The target is an ArsR family transcriptional regulator from Haloferacales, possibly a single domain of it.

Target sequence: MTGKQESMSTGDRDTDEELVSLLDDRYAREILVETREEPRSADALSEACDASASTIYRRIERLRKHDLLEGQQRLDPDGHHYEVYAARLRKVTIELTPDGFTVTVDCEEDEETAADRFTSLYEELSGT

The starting design is a 64-residue minibinder with two helices joined by a loop: QTMLEEIELLAIAYSLVVGLIIRAVREEGPYSPNQFYWKVDRRINAASKEYNRRLDEILEKYAQ

Predicted starting complex, target first:
């Protein structure tokens, strides 16, 4: 079994423009690069990008809105929760077609796919 | 089928999917240890949520 990667075409011109504008933003790109290998906290990103916390949070919010970045909760040794962020984005393809430019985004597999595989196995085993 | 039989099948399916997830991420690789753990963890968490939902359904089905 091979892992399935999520790919979607937006198909909406306004959404394509927002995606391209977001990827043109230096901080958004740096956050994606810094979270590609491993998740990082907002504090770590602020330091790596040499940017204020508010700057980093605004970009995190935009990246999450477009599903390019995901947040995950962690516990520190004192039991306090903190959030780390990991890039979901793998590839963006911009294509010139007879109907104009299209933007396609390839992201890490969404969690629904793993749940679907589990459901299929259970239903097969139970005869449903 | 008894409630225990349904729960046993659910647990078997969960164990199988965990193994499949680990194998799939390994085949996608190679990944650094950090990437590997995060990719596996996010998929396992998704399967765990569905496992718990199904378990609740089974328990409700046999509640009388």
């Amino acid at each position: 079994m091979t892992g399935k990667q999520e790919s979607m075409s937006t198909g909406d011109r306004d959404t394509d423009e927002e995606l391209v504008s977001l990827l043109d933003d230096r901080y958004a790109r740096e956050i994606l690069v810094e979270t590609r290998e491993e998740p990082r906290s907002a504090d770590a990103l602020s330091e790596a990008c040499d940017a204020s916390a508010s700057t980093i949070y605004r970009r995190i919010e935009r990246l999450r809105k477009h599903d390019l970045l995901e947040g995950q909760q962690r516990l520190d040794p004192d039991g306090h929760h903190y959030e780390v962020y990991a890039a979901r984005l793998r590839k963006v393809t911009i294509e010139l077609t007879p109907d104009g430019f299209t933007v396609t985004v390839d992201c890490e597999e969404d969690e629904e796919t793993a749940a679907d595989r589990f459901t299929s196995l259970y239903e097969e085993l139970s005869g449903t | 089928q008894t409630m225990l039989e349904e729960i046993e099948l659910l647990a078997i399916a969960y164990s199988l999917v965990v193994g499949l997830i680990i194998r799939a991420v390994r085949e996608e690789g190679p990944y650094s240890p950090n990437q590997f753990y995060w990719k596996v963890d996010r998929r396992i968490n998704a399967a765990s949520k569905e496992y718990n939902r199904r378990l609740d359904e089974i328990l409700e089905k046999y509640a009388q």

The site spans a target helix bearing F118, L121 and Y122, along with nearby strands and acidic loops. All structures and binding effects here are predicted by computation, not measured in a laboratory. Each step makes its swaps in the running best, initially the starting design.

## Step 1

Q: Binder Y14 in helix 1 and E50 in helix 2 both pack on target F118, and E50 hydrogen-bonds to target T119. Is the Y14F/E50A variant predicted to bind less well than the running best?

A: No, it is predicted to bind better, and both swaps are kept. F14 stays on F118, while A50 rests against target A115 and F118. Shedding polar groups may suit this hydrophobic patch, though neither swap can be credited separately.

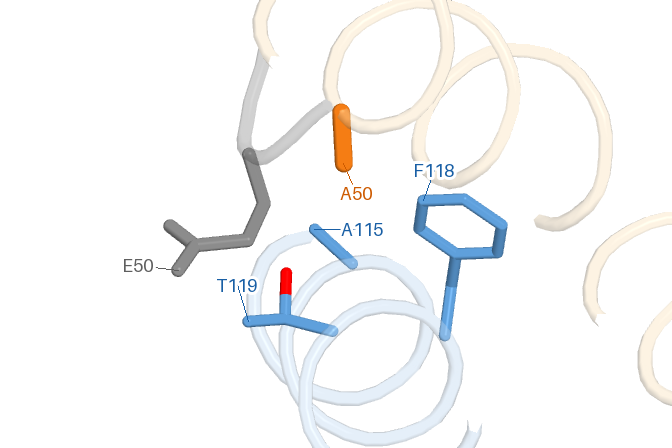
E50A beside target A115, F118 and T119, with the old side chain gray, the new one orange and target residues blue. These views use one predicted model apiece and draw its polar contacts as dashes; some don't hold up in repeat predictions, and the text doesn't count them.

## Step 2

Q: In helix 2, binder R43 forms a salt bridge with target E109 and touches A114, while binder A46 meets target E111. Is R43E/A46K expected to outperform the running best at binding?

A: No, it underperforms badly in the prediction, with no reliable pose. E43 may be repelled by the acidic loop, or lysine may crowd position 46.

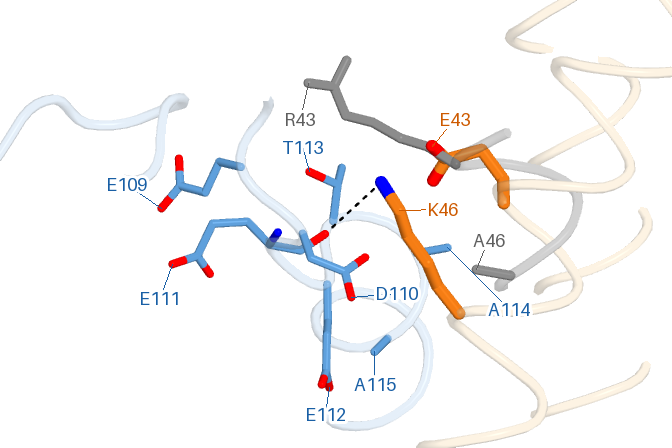
R43E/A46K near target E109, E111 and A114.

## Step 3

Q: Binder F14 lies against target F118. Could you check whether F14N gives the target a stronger predicted partner than the running best?

A: No, an equivalent one, so F14 stays. The binder shifts, and N14 hydrogen-bonds to target Y122. New packing on target L121 and L125 may offset what is lost at F118.

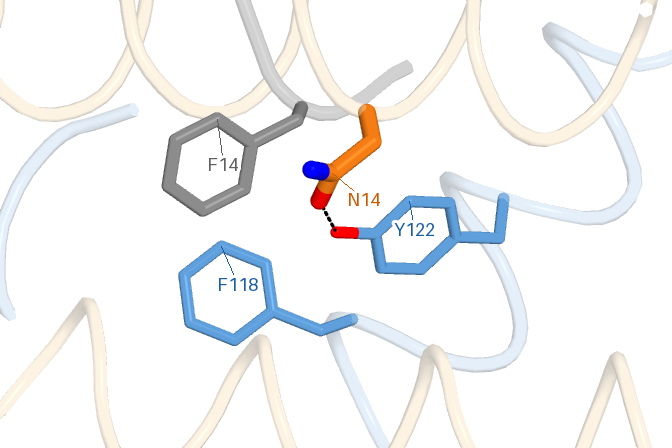
F14N with target F118 and Y122.

## Step 4

Q: Binder L9 in helix 1 packs on target Y122, L125 and S126, and binder N34 in helix 2 grazes target E37. Is L9Y/N34R modelled to bind less well than the running best?

A: No, about as well, and neither swap is kept. Y9 retains leucine's partners, and R34 pairs with target E38, without a net gain.

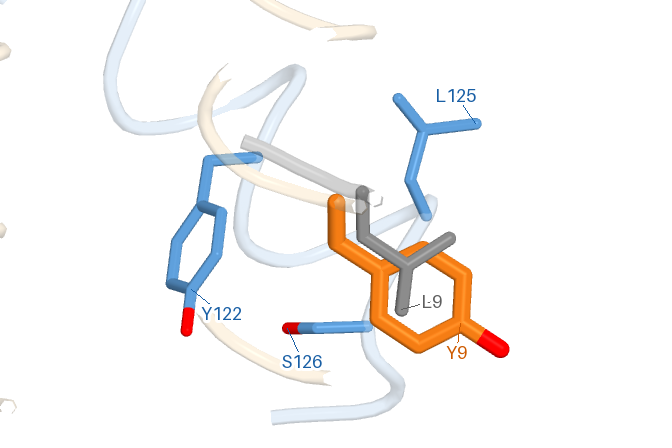
L9Y against target Y122, L125 and S126.

## Step 5

Q: Binder K39 in helix 2 forms a salt bridge with target E108, close to the like charge of R90. Is K39P predicted to outperform the running best?

A: No, it falls far short, and no dependable pose emerges. Proline removes the positive charge and probably disrupts the helix.

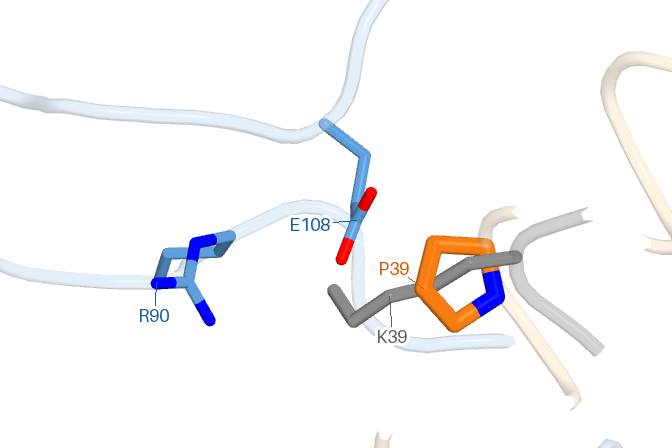
K39P near target R90 and E108.

## Step 6

Q: In helix 2, binder R42 pairs with target E70 and hydrogen-bonds to the E109 backbone, while binder A47 brushes target A114, A115 and F118. Does R42S/A47W make a stronger predicted partner than the running best?

A: No, a much weaker one, with uncertain placement. Serine cannot replace the salt bridge, and tryptophan may be too bulky. Either could be responsible.

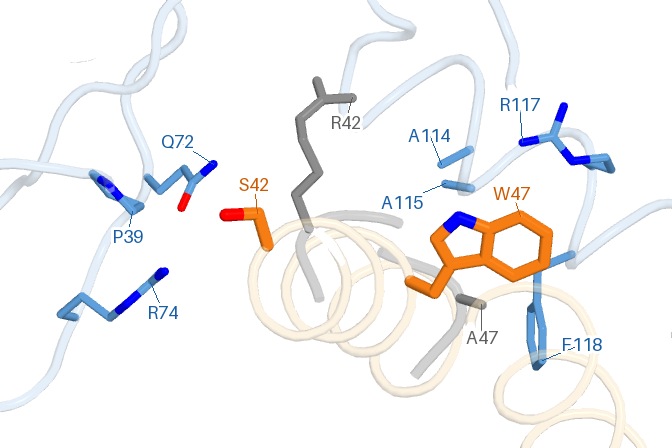
R42S/A47W with target residues including Q72, A114, A115 and F118.

## Step 7

Q: Binder N34 has only a glancing contact with target E37. Is N34S expected to bind less well than the running best?

A: No, about as well, so N34 remains. S34 merely grazes target E38, and gains and losses elsewhere seem to cancel.

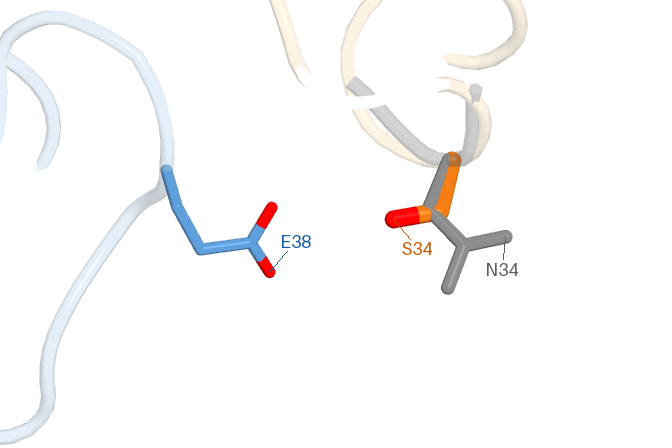
N34S near target E38, with the old binder overlaid on the new pose.

## Step 8

Q: Binder N34 still sits lightly against target E37. Is N34D computed to outperform the running best?

A: Yes, it outperforms and is carried forward. D34 forms a salt bridge with target R74. Serine brought several of the same surrounding changes without a gain, so the charge pair is the likely cause.

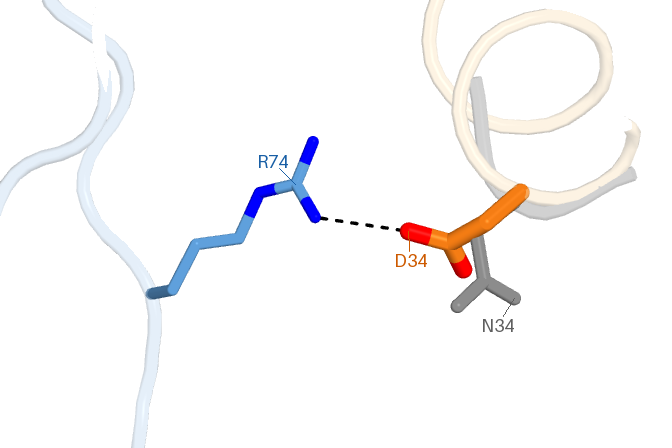
N34D with target R74, the old binder overlaid on the new pose.

## Step 9

Q: Binder E6 in helix 1 skims target Y122, and binder Y51 in helix 2 packs on target F118. Would E6D/Y51K give the target a stronger predicted partner than the running best?

A: No, a far weaker one, lacking a trustworthy pose. Putting a charge in place of a ring against F118 is the likelier problem, but the swaps are not separated.

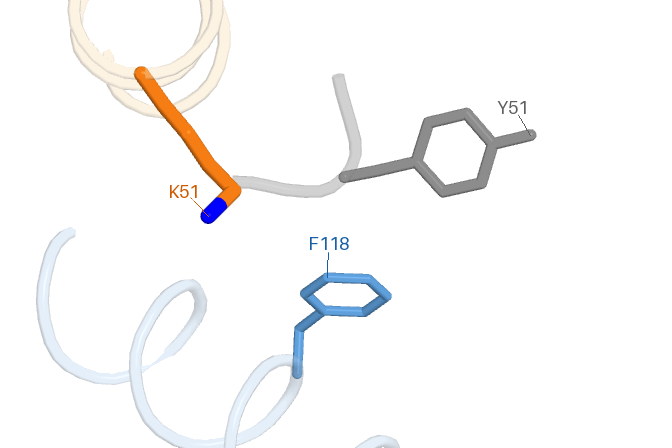
Y51K beside target F118, with the variant overlaid on the earlier design's pose.

## Step 10

Q: Binder P30, in the loop, rests on target E37. Is P30L predicted to bind less well than the running best?

A: Yes, much less well. L30 scarcely reaches E37, and binder S32 loses its backbone hydrogen bond to that residue. Proline's rigidity may hold the loop in shape.

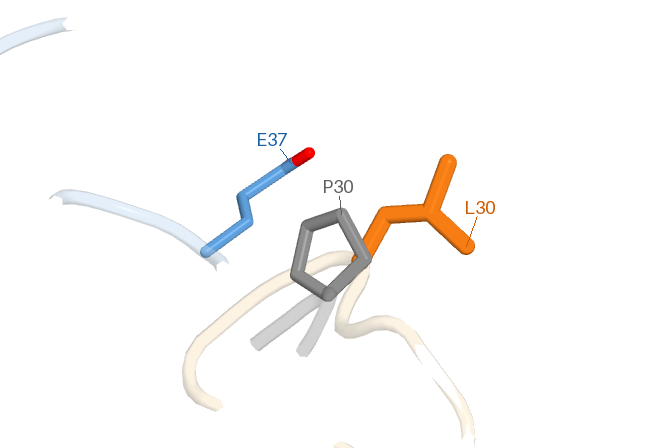
P30L next to target E37.

## Step 11

Q: Binder L10 in helix 1 packs on target F118 and Y122, and binder D34 pairs with target R74. Is L10Q/D34N expected to outperform the running best?

A: No, it underperforms by a wide margin. The binder shifts, Q10 hydrogen-bonds to target S126, and binder L9 loses its packing. N34 gives up the salt bridge, and polar glutamine probably adds to the cost by leaving the aromatic patch.

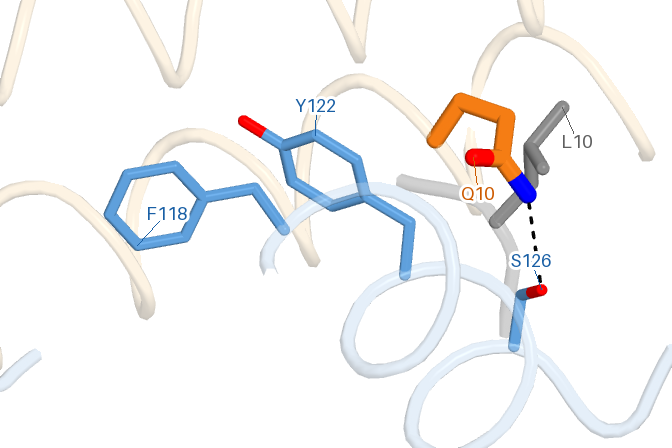
L10Q with target F118, Y122 and S126.

## Step 12

Q: Binder V17 in helix 1 nestles against target R117, F118 and L121, and binder P30 touches target E37. Could you check whether V17L/P30K is a stronger predicted partner than the running best?

A: No, a much weaker one, with no convincing pose. Replacing P30 is already costly on its own in step 10, so V17L cannot be judged.

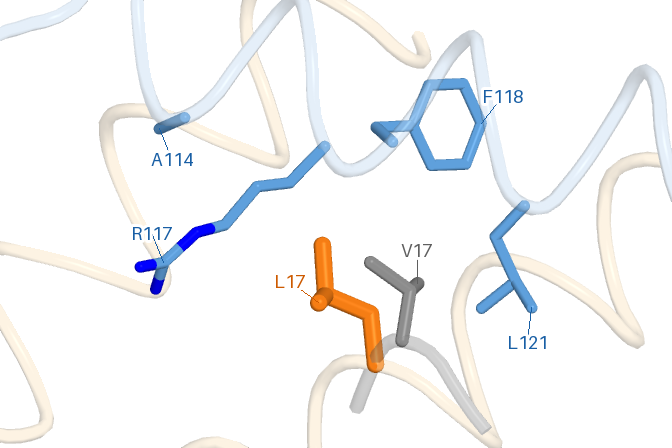
V17L among target A114, R117, F118 and L121.

## Step 13

Q: Binder Y31, in the loop, packs on target E37. Is Y31L modelled to bind less well than the running best?

A: Yes, far less well. L31 makes no lasting contact, binder P30 leaves E37, and binder D34 approaches the like charge of target E38. Tyrosine may help position the whole loop.

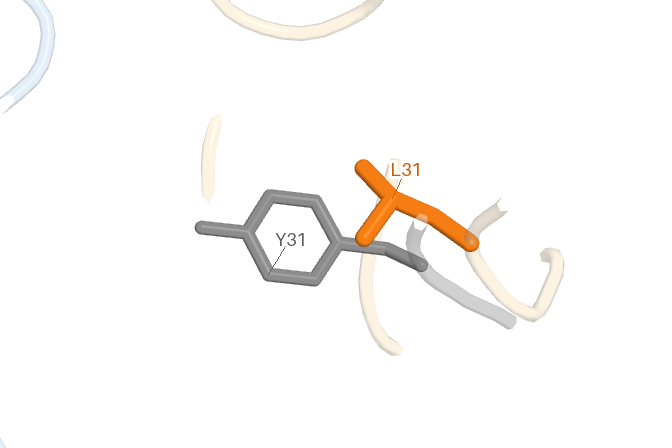
Y31L, with the old binder overlaid on the new pose and no target residue near enough to draw.

## Step 14

Q: Binder F14 packs on target F118, and binder I58 in helix 2 just reaches target Y122. Is F14I/I58F predicted to outperform the running best?

A: No, they perform alike, and neither swap is kept. I14 still meets F118, and F58 packs on Y122. As in step 3, position 14 seems not to need a ring.

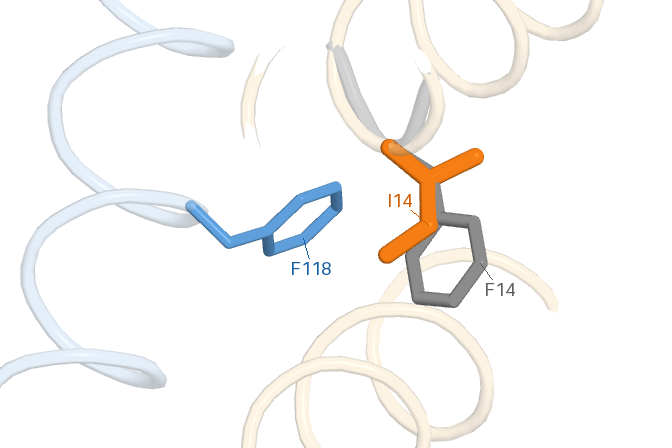
F14I against target F118.

## Step 15

Q: In helix 2, binder Q35 touches target P39 and hydrogen-bonds to R74, while binder K39 pairs with target E108. Does Q35L/K39R offer a stronger predicted partner than the running best?

A: Yes, a stronger partner, and both swaps stay. L35 packs on target E37, P39 and A86. R39 bridges target E70 and E108 and hydrogen-bonds to the A87 backbone. Leucine's nonpolar surface and arginine's broader reach could each contribute.

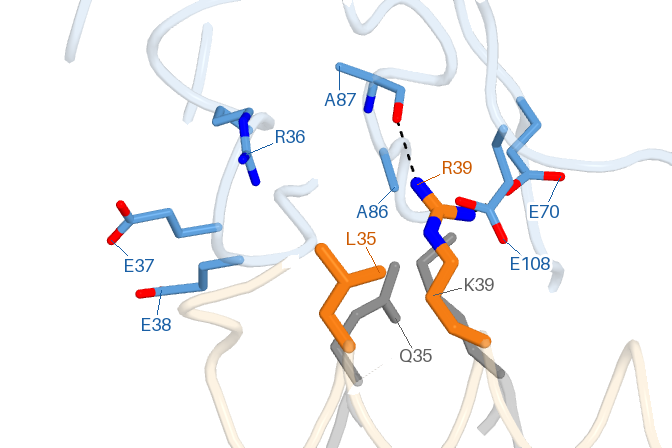
Q35L/K39R among target E37, E70, A86, A87 and E108.

## Step 16

Q: Binder L20 in helix 1 has no consistent contact with the target. Is L20E expected to bind less well than the running best?

A: No, it is predicted to bind better and is kept. E20 lies along target R117 and forms a salt bridge with it, probably adding attraction at the edge of the hydrophobic patch.

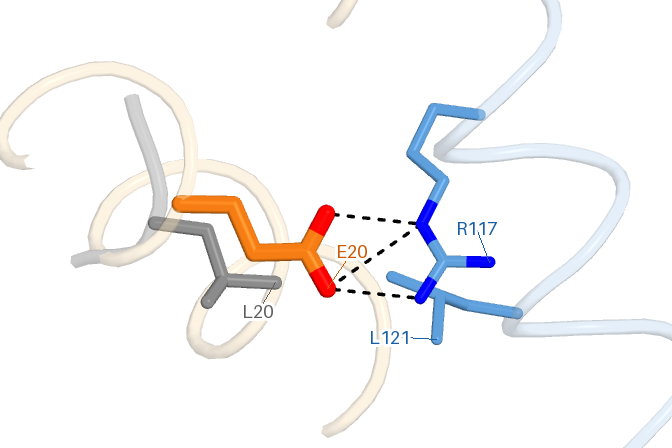
L20E with target R117 and L121.

## What the target wants

The best design overall carries Y14F/L20E/N34D/Q35L/K39R/E50A. It is predicted to bind far better than the start, with a confidently modelled interface.

Final sequence: QTMLEEIELLAIAFSLVVGEIIRAVREEGPYSPDLFYWRVDRRINAASKAYNRRLDEILEKYAQ

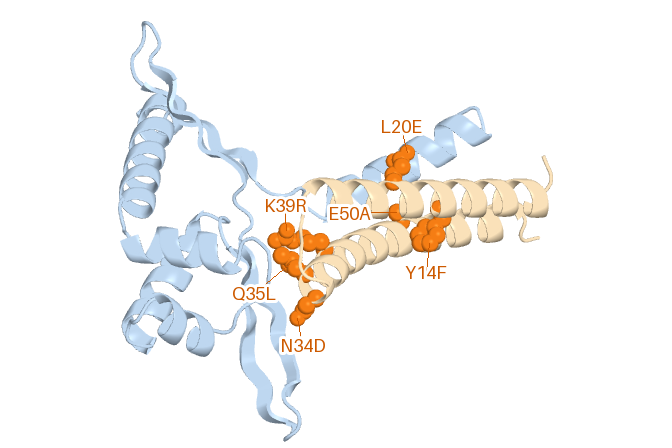
The final complex, with the target pale blue, the binder pale orange and side chains changed from the start as orange spheres.

The predictions favor nonpolar cover for target F118, L121, Y122 and L125, supplied by binder L9, L10, A13, V17, A50 and Y51, with position 14 more forgiving. Binder L35 and W38 cover target P39 and the neighboring strands.

Around these patches, they favor matched charges: acids at binder 20 and 34 for target R117 and R74, and arginines at binder 39 and 42 for target E70, E108 and E111. The single swaps argue for keeping P30 and Y31 in the binder loop and avoiding proline at 39. Less certainly, since they come in pairs, the swaps to avoid include polar residues at 10 or 51, loss of arginine at 42 or 43, and bulk at 46 or 47.